# Substitutions in a minibinder modelled against a bacterial EndoU domain

The target was an EndoU nuclease domain-containing protein from *Pseudoalteromonas* sp. HM-SA03. Its binding site combined a hydrophobic patch on several strands with a polar, arginine-rich region of helices and loops.

Target sequence: MPGTVNSQLVSEQIKRLDTEGHASVRHGGPNRVTKKQLVDRALRGKDPASGTIYDAYRKNPDGSPALHRVGRSASAFSSDEALIRADSYIKSTKSFNLLTKKAKVNKEPFVEIQIPLEDIFGSNYRSAVRGITRLGSKKNPTGYEVTDFSNGNAKAIYLIEDGNIKLHTLYPELKK

Starting binder, 63 residues: MRYRVKMLVHVRIDEDTDSDEVSVLYHLYKMYKRKARDAGDKNTKVVYEVRGNNTYFKVLEKL

This is the structural model for those sequences.
């Protein structure tokens, strides 16, 4: 059933996503990513996963801590259920199935997929997502505003590891 | 001694680039390096490098 979280408990699905990647830690519901963390990410470049300006999941080639990067906006889903729904919906699409089959044939290690938020959540899709957009520059922020996700997408990166598909990350993305 | 490029992923970083996009390259580096080590595969070289605004992940195979 496309776009529907199956009968498994939300907590079981979140545990699975945590073993696969960091979508929940950086982009989950308010219990995983608070509004303060989104503000800190957008204004100060703080990684919700580390609590610092350094990236929790990568290092520089010399082994030193790598700076966490985010553009003007930091995003998350309004609930863990919304994140899980987005993952399940994307996996049910023709685009996902065609791209992952092509990647397996070509021995590509991951796929990037963008699906309109409206396709996933319907006309009220804005209620399923949250975001903070920085006003001003990173050096001289002048404030922030709630992100406008009109015509936005869910962006996902899926790893292909020995034929297994794992969600690396999934987040709401602004229309460019 | 010759190598062929078995796999190449490249990310160009700008101010809008999210760490999630770049972190996948580091994840792949760690994963493929571990796979080669665990398999005892001396014919595979796994490379992770940063050149200015560009980050690369490569898997090279000895011919």
């Amino acid at each position: 059933m496309p776009g529907t979280v199956n009968s498994q408990l939300v907590s079981e699905q979140i545990k699975r996503l945590d073993t696969e990647g960091h979508a929940s830690v950086r982009h989950g519901g308010p219990n995983r990513v608070t509004k303060k963390q989104l503000v800190d990410r957008a204004l100060r470049g703080k990684d919700p996963a580390s609590g610092t300006i350094y990236d929790a999941y990568r290092k520089n080639p010399d082994g030193s801590p790598a700076l966490h990067r985010v553009g003007r906006s930091a995003s998350a889903f309004s609930s863990d259920e919304a994140l899980i729904r987005a993952d399940s919906y994307i996996k049910s699409t023709k685009s996902f199935n065609l791209l992952t089959k092509k990647a397996k044939v070509n021995k590509e290690p991951f796929v990037e997929i963008q699906i309109p938020l409206e396709d996933i959540f319907g006309s009220n899709y804005r209620s399923a997502v949250r975001g903070i957009t920085r006003l001003g520059s990173k050096k001289n922020p002048t404030g922030y505003e709630v992100t406008d996700f009109s015509n936005g997408n869910a962006k996902a990166i899926y790893l292909i590891e020995d034929g297994n598909i794992k969600l690396h990350t999934l987040y709401p993305e602004l229309k460019k | 001694m010759r190598y062929r490029v078995k796999m190449l992923v490249h990310v160009r970083i700008d101010e809008d680039t999210d760490s999630d996009e770049v972190s996948v390259l580091y994840h792949l580096y760690k994963m493929y390096k571990r796979k080669a080590r665990d398999a005892g595969d001396k014919n595979t070289k796994v490379v992770y490098e940063v050149r200015g605004n560009n980050t690369y992940f490569k898997v090279l195979e000895k011919l």

All structures and binding outcomes described here came from computational prediction, not from measurement.

The binder lay against the site mainly through its first helix, assisted by the preceding loop and two strands. Each candidate was made from, and compared with, the working design, the best sequence up to that point. Substituted residues are always the binder's, and their contact partners the target's.

## Threonine 17 to asparagine, serine 19 to valine

Thr17 grazed the target's Arg69–Gly71 loop, while Ser19 hydrogen-bonded to Asp55, Arg58 and the Arg69 backbone. In silico, the pair left affinity about the same and was not retained. Val19 kept only packing and a backbone bond with Arg69, but Asn17 gained a backbone bond to Gly71, which may have compensated.

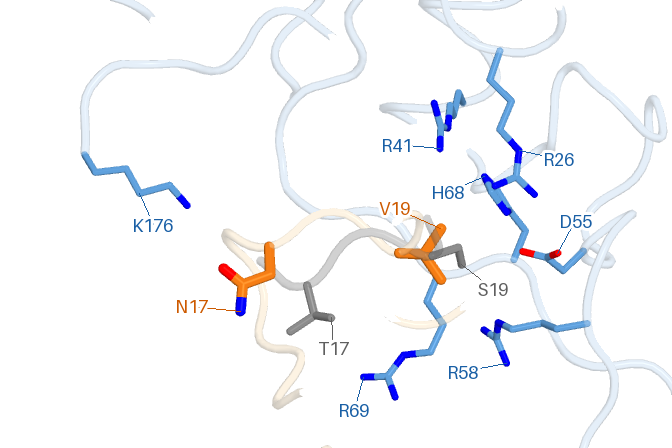
Serine 19 to valine and threonine 17 to asparagine near the target's Asp55, Arg58 and Arg69, with old side chains gray, new ones orange and target residues blue. Only one of the repeated predictions is pictured each time, with dashes for its possible hydrogen bonds; the text follows the consensus of the predictions, so the two can differ.

## Glutamate 21 to methionine, tyrosine 26 to arginine

Glu21 formed a salt bridge with Lys155 but lay near the like-charged Glu112; Tyr26 packed against Tyr57, Arg58 and Lys59. The predicted effect was a large fall in affinity. Met21 traded the bridge for packing on Glu112, Lys155 and Ile157. Arg26 of the binder reached only Arg58, and positive charge probably suited that basic loop poorly.

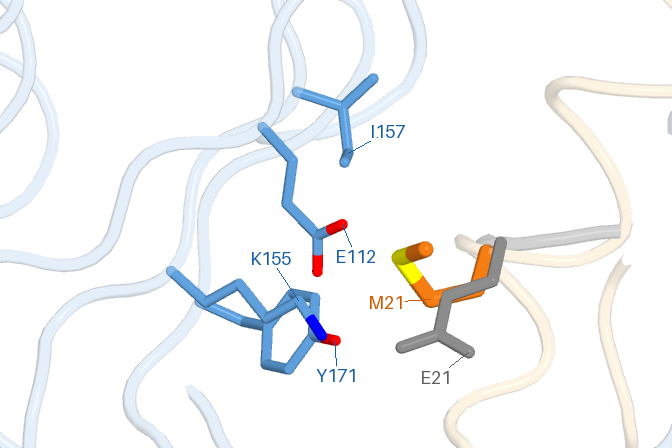
Glutamate 21 to methionine beside the target's Glu112, Lys155 and Ile157.

## Aspartate 18 to glutamate, tyrosine 26 to threonine

Asp18 paired with Arg41, and Tyr26 lay along the Tyr57–Lys59 loop. With both replaced, modelled engagement was impaired. Glu18 kept the salt bridge and added packing on Tyr171, so suspicion fell on the short Thr26, which touched only Arg58.

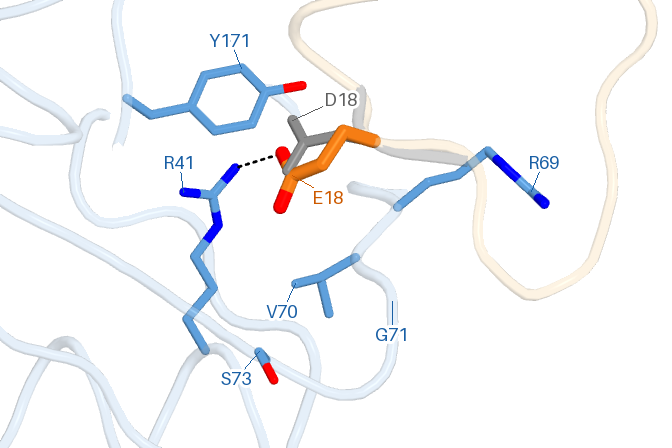
Aspartate 18 to glutamate near the target's Arg41 and Tyr171.

## Isoleucine 13 to valine, aspartate 16 to glycine

Ile13 rested on Arg69, and Asp16 brushed Gly71 and Arg72. This form was predicted to grip about as tightly, and the working design stood. Val13 still reached Arg69, and Gly16 had apparently given up little.

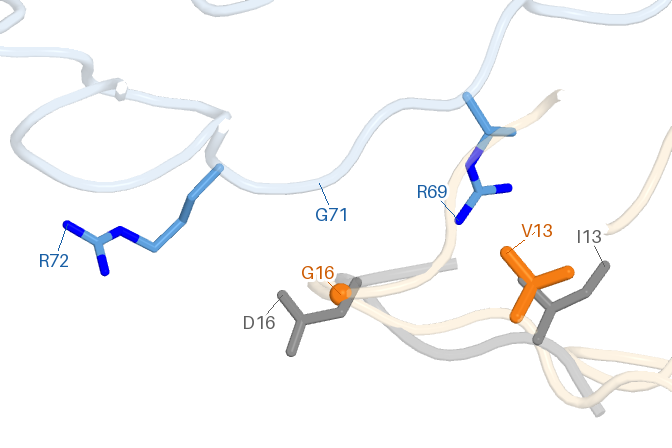
Isoleucine 13 to valine and aspartate 16 to glycine by the target's Arg69, Gly71 and Arg72.

## Glutamate 49 to aspartate, valine 50 to glutamine

On the binder's second strand, Glu49 skimmed Pro61 and Val50 packed against it. Computed affinity was essentially unaltered, and neither substitution was kept. Both new residues met Pro61 as before, suggesting a tolerant edge of the interface.

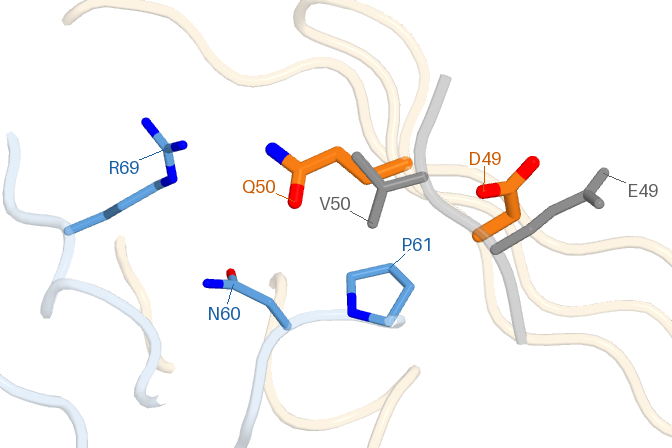
Valine 50 to glutamine and glutamate 49 to aspartate near the target's Pro61.

## Valine 24 to methionine, methionine 31 to phenylalanine

In the binder's helix, Val24 contacted Phe110, Ile157 and His168, while Met31 lay against Glu161. Together the substitutions raised predicted affinity, and this candidate became the working design. Met24 additionally reached Leu159 and made a backbone hydrogen bond with His168. Phe31 stayed on Glu161, to which the binder's His27 now hydrogen-bonded. The long, flexible methionine plausibly filled the hydrophobic patch better, although neither substitution was tested alone.

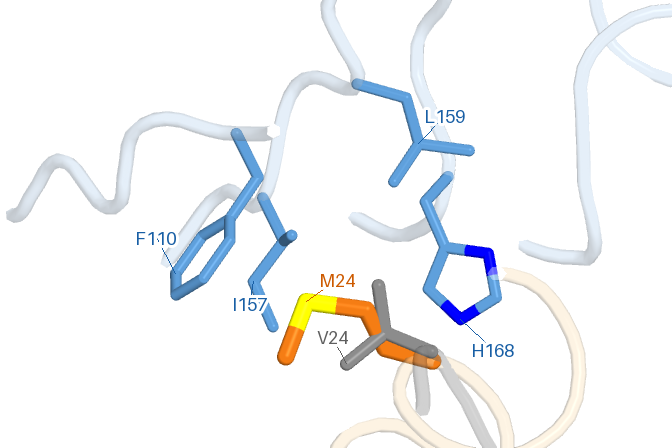
Valine 24 to methionine among the target's Phe110, Ile157, Leu159 and His168.

## Glutamate 21 to lysine, valine 22 to leucine

Glu21 still sat between Lys155 and Glu112, and Val22 touched Arg58. With this pair, modelled engagement was enhanced, and both substitutions were carried forward. Lys21 bridged to Glu112 and packed on Ile157, while Leu22 extended to Arg69 as well as Arg58. The binder's Asp20 also gained a salt bridge with Arg41. Leucine may have covered the nonpolar stems of the arginines better, though the two contributions could not be separated here.

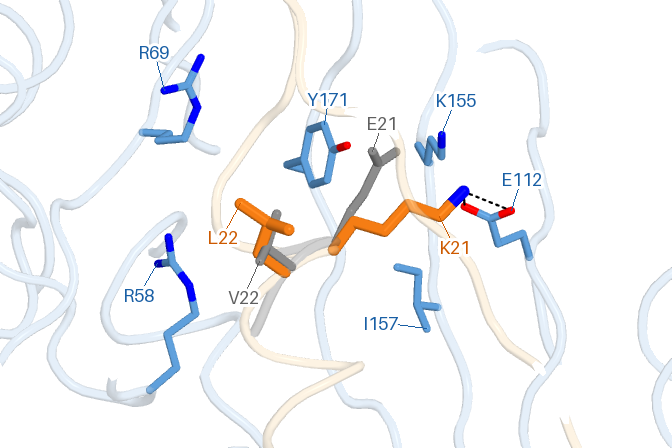
Glutamate 21 to lysine and valine 22 to leucine with the target's Glu112, Ile157, Arg58 and Arg69.

## Aspartate 18 to leucine, glutamate 49 to proline

Asp18 held its salt bridge to Arg41, whereas Glu49 hardly met Pro61. The resulting form was predicted to grip far less tightly. Leu18 lost the bridge and lay on Arg69, and the binder's Val9 and Ile13 slipped off their partners. Either the missing charge or a strand distorted by proline could have been responsible.

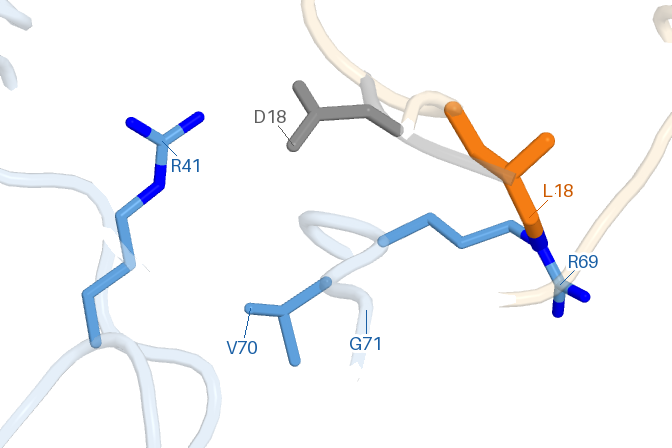
Aspartate 18 to leucine near the target's Arg41 and Arg69.

## Methionine 7 to glutamine, valine 9 to leucine

On the binder's first strand, Met7 covered Pro109 and Val9 touched Phe110. In silico, the substitutions lowered affinity. Both contacts survived, and Gln7 added a hydrogen bond to the Lys107 backbone. The binder's Asp20 lost its bridge to Arg41, but the contacts offered no clear explanation.

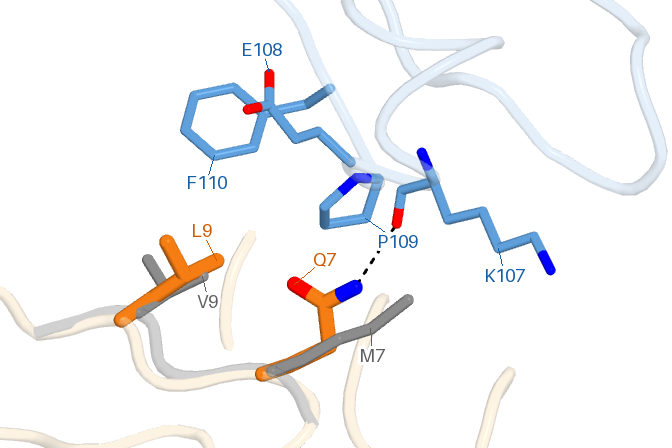
Methionine 7 to glutamine and valine 9 to leucine beside the target's Lys107, Pro109 and Phe110.

## Tyrosine 26 to phenylalanine, leucine 28 to tyrosine

Tyr26 now packed on Arg58 and Lys59, and Leu28 on Pro109. The effect on modelled affinity was a steep drop. Phe26 kept the same partners, while Tyr28 added packing on Phe110 and Leu159 and bonded to the backbones of Pro109 and Ile160. Its bulk may have displaced the helix, since the binder's Asp20 and Ser23 lost polar contacts, but the missing hydroxyl at position 26 could also have mattered.

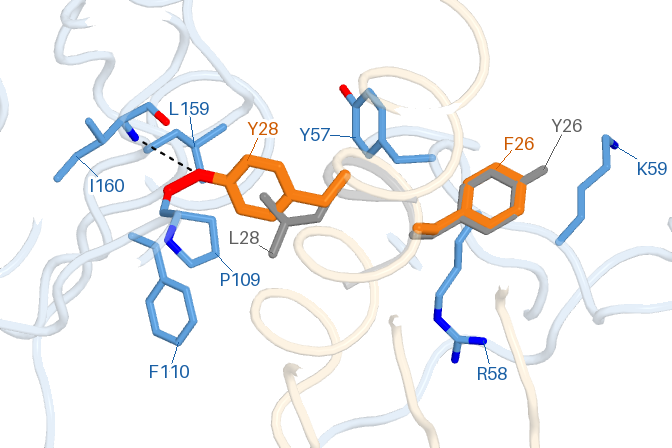
Leucine 28 to tyrosine and tyrosine 26 to phenylalanine with the target's Pro109, Phe110, Leu159, Arg58 and Lys59.

## Serine 19 to tryptophan, tyrosine 26 to valine

Ser19 nestled among Asp55, Arg58, His68 and Arg69, and Tyr26 spanned Arg58 and Lys59. Once both were replaced, predicted engagement was severely impaired. Trp19 lay along Arg69–Gly71 without serine's bonds to Asp55 and Arg58, Val26 reached only Arg58, and the binder's Asp18 left Arg41. As valine at position 19 had been tolerated, tryptophan's size or the loss of Tyr26 seemed likelier causes than the missing bonds.

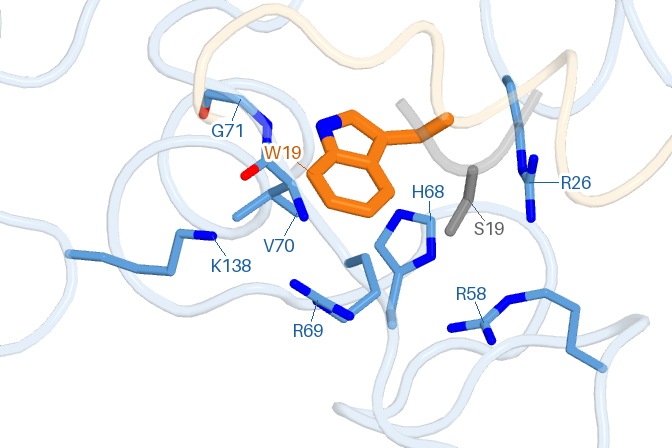
Serine 19 to tryptophan near the target's Arg58, Arg69, Val70 and Gly71.

## Lysine 21 to glutamate, aspartate 38 to glutamate

Lys21 contacted Glu112 and Ile157, while Asp38 had no stable partner. This form was expected to grip about as tightly and was not adopted. Glu21 returned to Lys155, and Glu38 stayed unengaged. Position 21 thus appeared to accept either charge, pointing to Leu22 as the likelier source of the earlier gain.

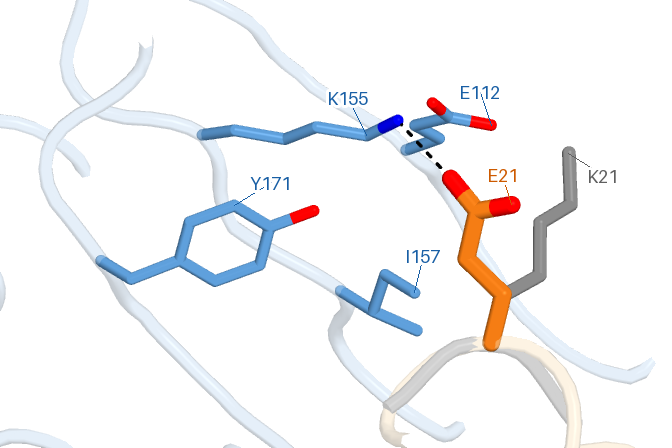
Lysine 21 to glutamate beside the target's Glu112 and Lys155.

## Aspartate 20 to phenylalanine, lysine 30 to arginine

Asp20 hydrogen-bonded to the target's His22, His27, His168 and Thr169 and bridged to Arg26 and Arg41; Lys30 only grazed Tyr57. In silico, affinity fell. Phe20 merely packed against the target's His27, Arg41 and Tyr171, and Arg30 found no lasting partner. Removing a carboxylate from this basic pocket was the probable cost.

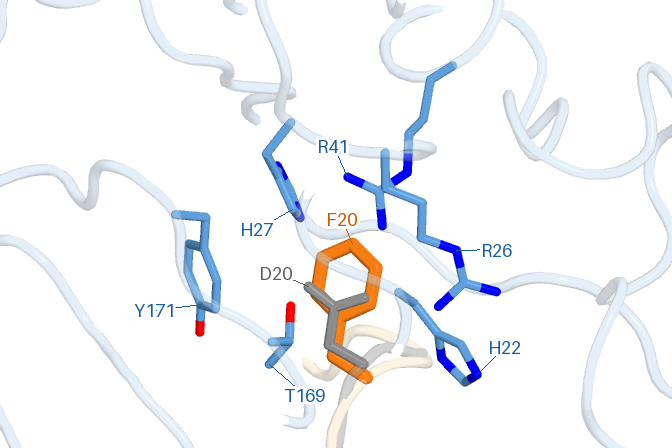
Aspartate 20 to phenylalanine among the target's His22, Arg26, His27, Arg41 and Tyr171.

## Serine 23 to threonine, methionine 24 to phenylalanine

Ser23 hydrogen-bonded to the target's Arg26 and Asp55, and Met24 occupied the hydrophobic patch. The predicted result was much lower affinity. Both replacements kept their partners, and Thr23 added packing on the target's His22 and Tyr57, yet the binder's Asp20 lost its backbone bond to His168. Crowding by a branched or rigid side chain was possible, but the contacts did not account for so large a loss.

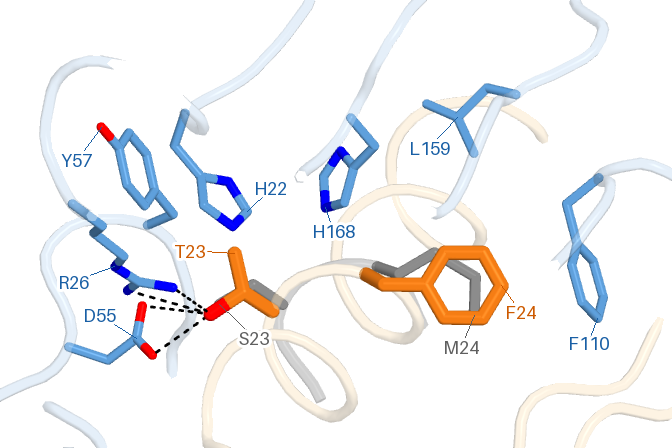
Serine 23 to threonine and methionine 24 to phenylalanine with the target's Arg26, Asp55, Phe110 and His168.

## Leucine 22 to phenylalanine, phenylalanine 31 to glutamine

Leu22 lay against Arg58 and Arg69, and Phe31 against Glu161. With these substitutions, computed engagement weakened. The new residues met the same partners, although the binder's His27 stopped packing on Glu161. A poorer fit at either position may have been to blame.

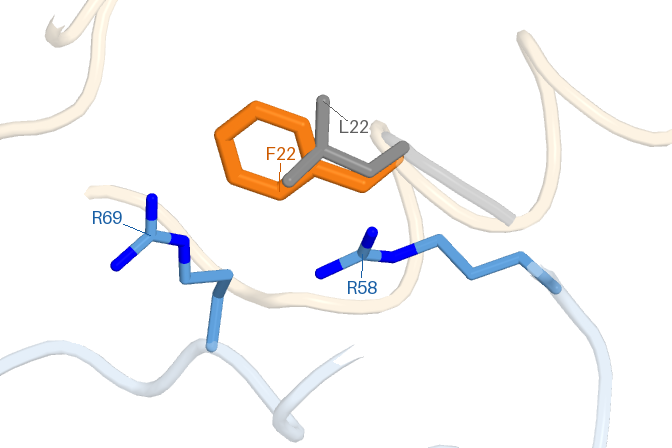
Leucine 22 to phenylalanine beside the target's Arg58 and Arg69.

## Isoleucine 13 to tyrosine, tyrosine 26 to leucine

Ile13 leaned on Arg69, and Tyr26 on Arg58 and Lys59. This form was predicted to grip less tightly. Leu26 kept both partners and Tyr13 gained hydrogen bonds to Arg69 and Lys138. However, the binder's Asp18 lost Arg41 and Ser19 lost a backbone bond with Arg69, suggesting that the binder's loop had shifted.

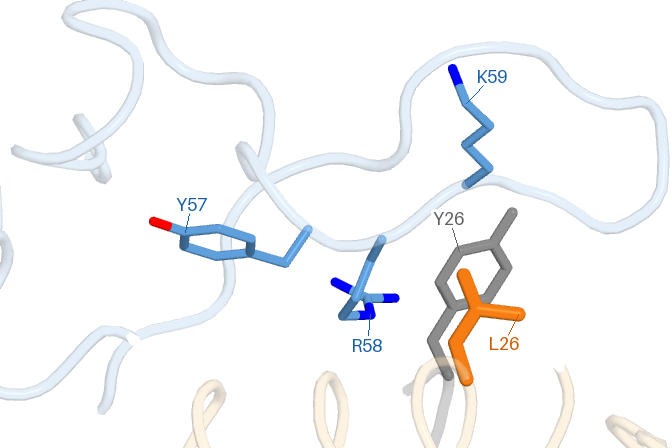
Tyrosine 26 to leucine near the target's Tyr57, Arg58 and Lys59.

## Aspartate 20 to proline, phenylalanine 31 to isoleucine

Asp20 occupied the basic pocket, and Phe31 covered Glu161. In silico, the pair reduced affinity. Pro20 touched only Tyr171, Ile31 scarcely reached Glu161, and the binder's Ser19 and Ser23 lost hydrogen bonds. As with phenylalanine at position 20, the dismantled polar network was the likely reason.

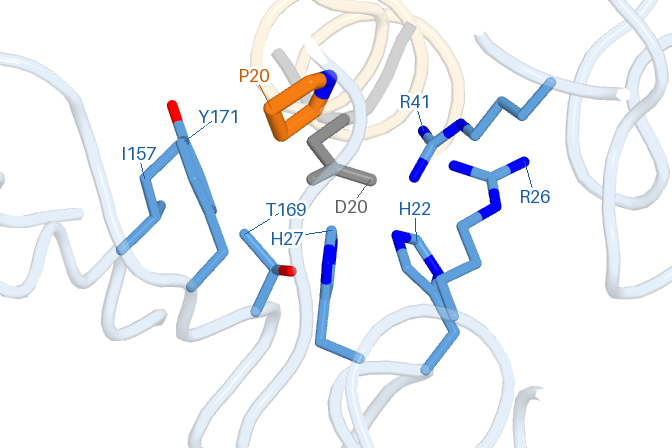
Aspartate 20 to proline among the target's His22, Arg26, Arg41 and Tyr171.

## The final design

The best design combined valine 24 to methionine, methionine 31 to phenylalanine, glutamate 21 to lysine and valine 22 to leucine. Its predicted binding was far better than that of the starting binder, and its interface was modelled with confidence.

Final sequence: MRYRVKMLVHVRIDEDTDSDKLSMLYHLYKFYKRKARDAGDKNTKVVYEVRGNNTYFKVLEKL

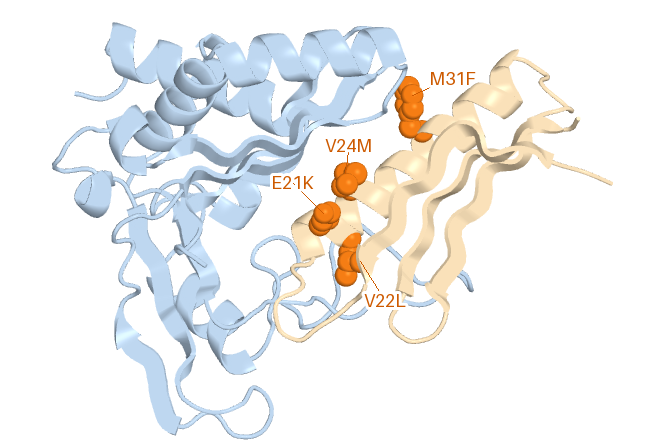
The final complex, with the target pale blue, the binder pale orange and side chains that differ from the start as orange spheres.

## What the target asks of a binder

Because substitutions came in pairs, preferences at single positions remained inferences. On the polar side, the predictions favored aspartate at binder position 20, facing the target's histidines and arginines, and an acidic residue at 18 for Arg41. Small serines suited positions 19 and 23, although valine was tolerated at 19.

For packing, they favored methionine at 24 against Phe110, Ile157 and Leu159, leucine at 22 against Arg58 and Arg69, and phenylalanine at 31 over Glu161. Tyrosine was best kept at 26, beside Arg58 and Lys59, since every candidate that replaced it fared worse. Position 21 accepted either lysine or glutamate, and peripheral positions 16, 17, 38 and 50 tolerated the changes tried.

The predictions argued against removing the charge at 18 or 20, placing proline in the second strand, and introducing large aromatic residues at 13, 19, 22, 24 or 28. Additional contacts were no guarantee of better modelled binding, particularly when they disturbed the polar network around binder positions 18 to 23.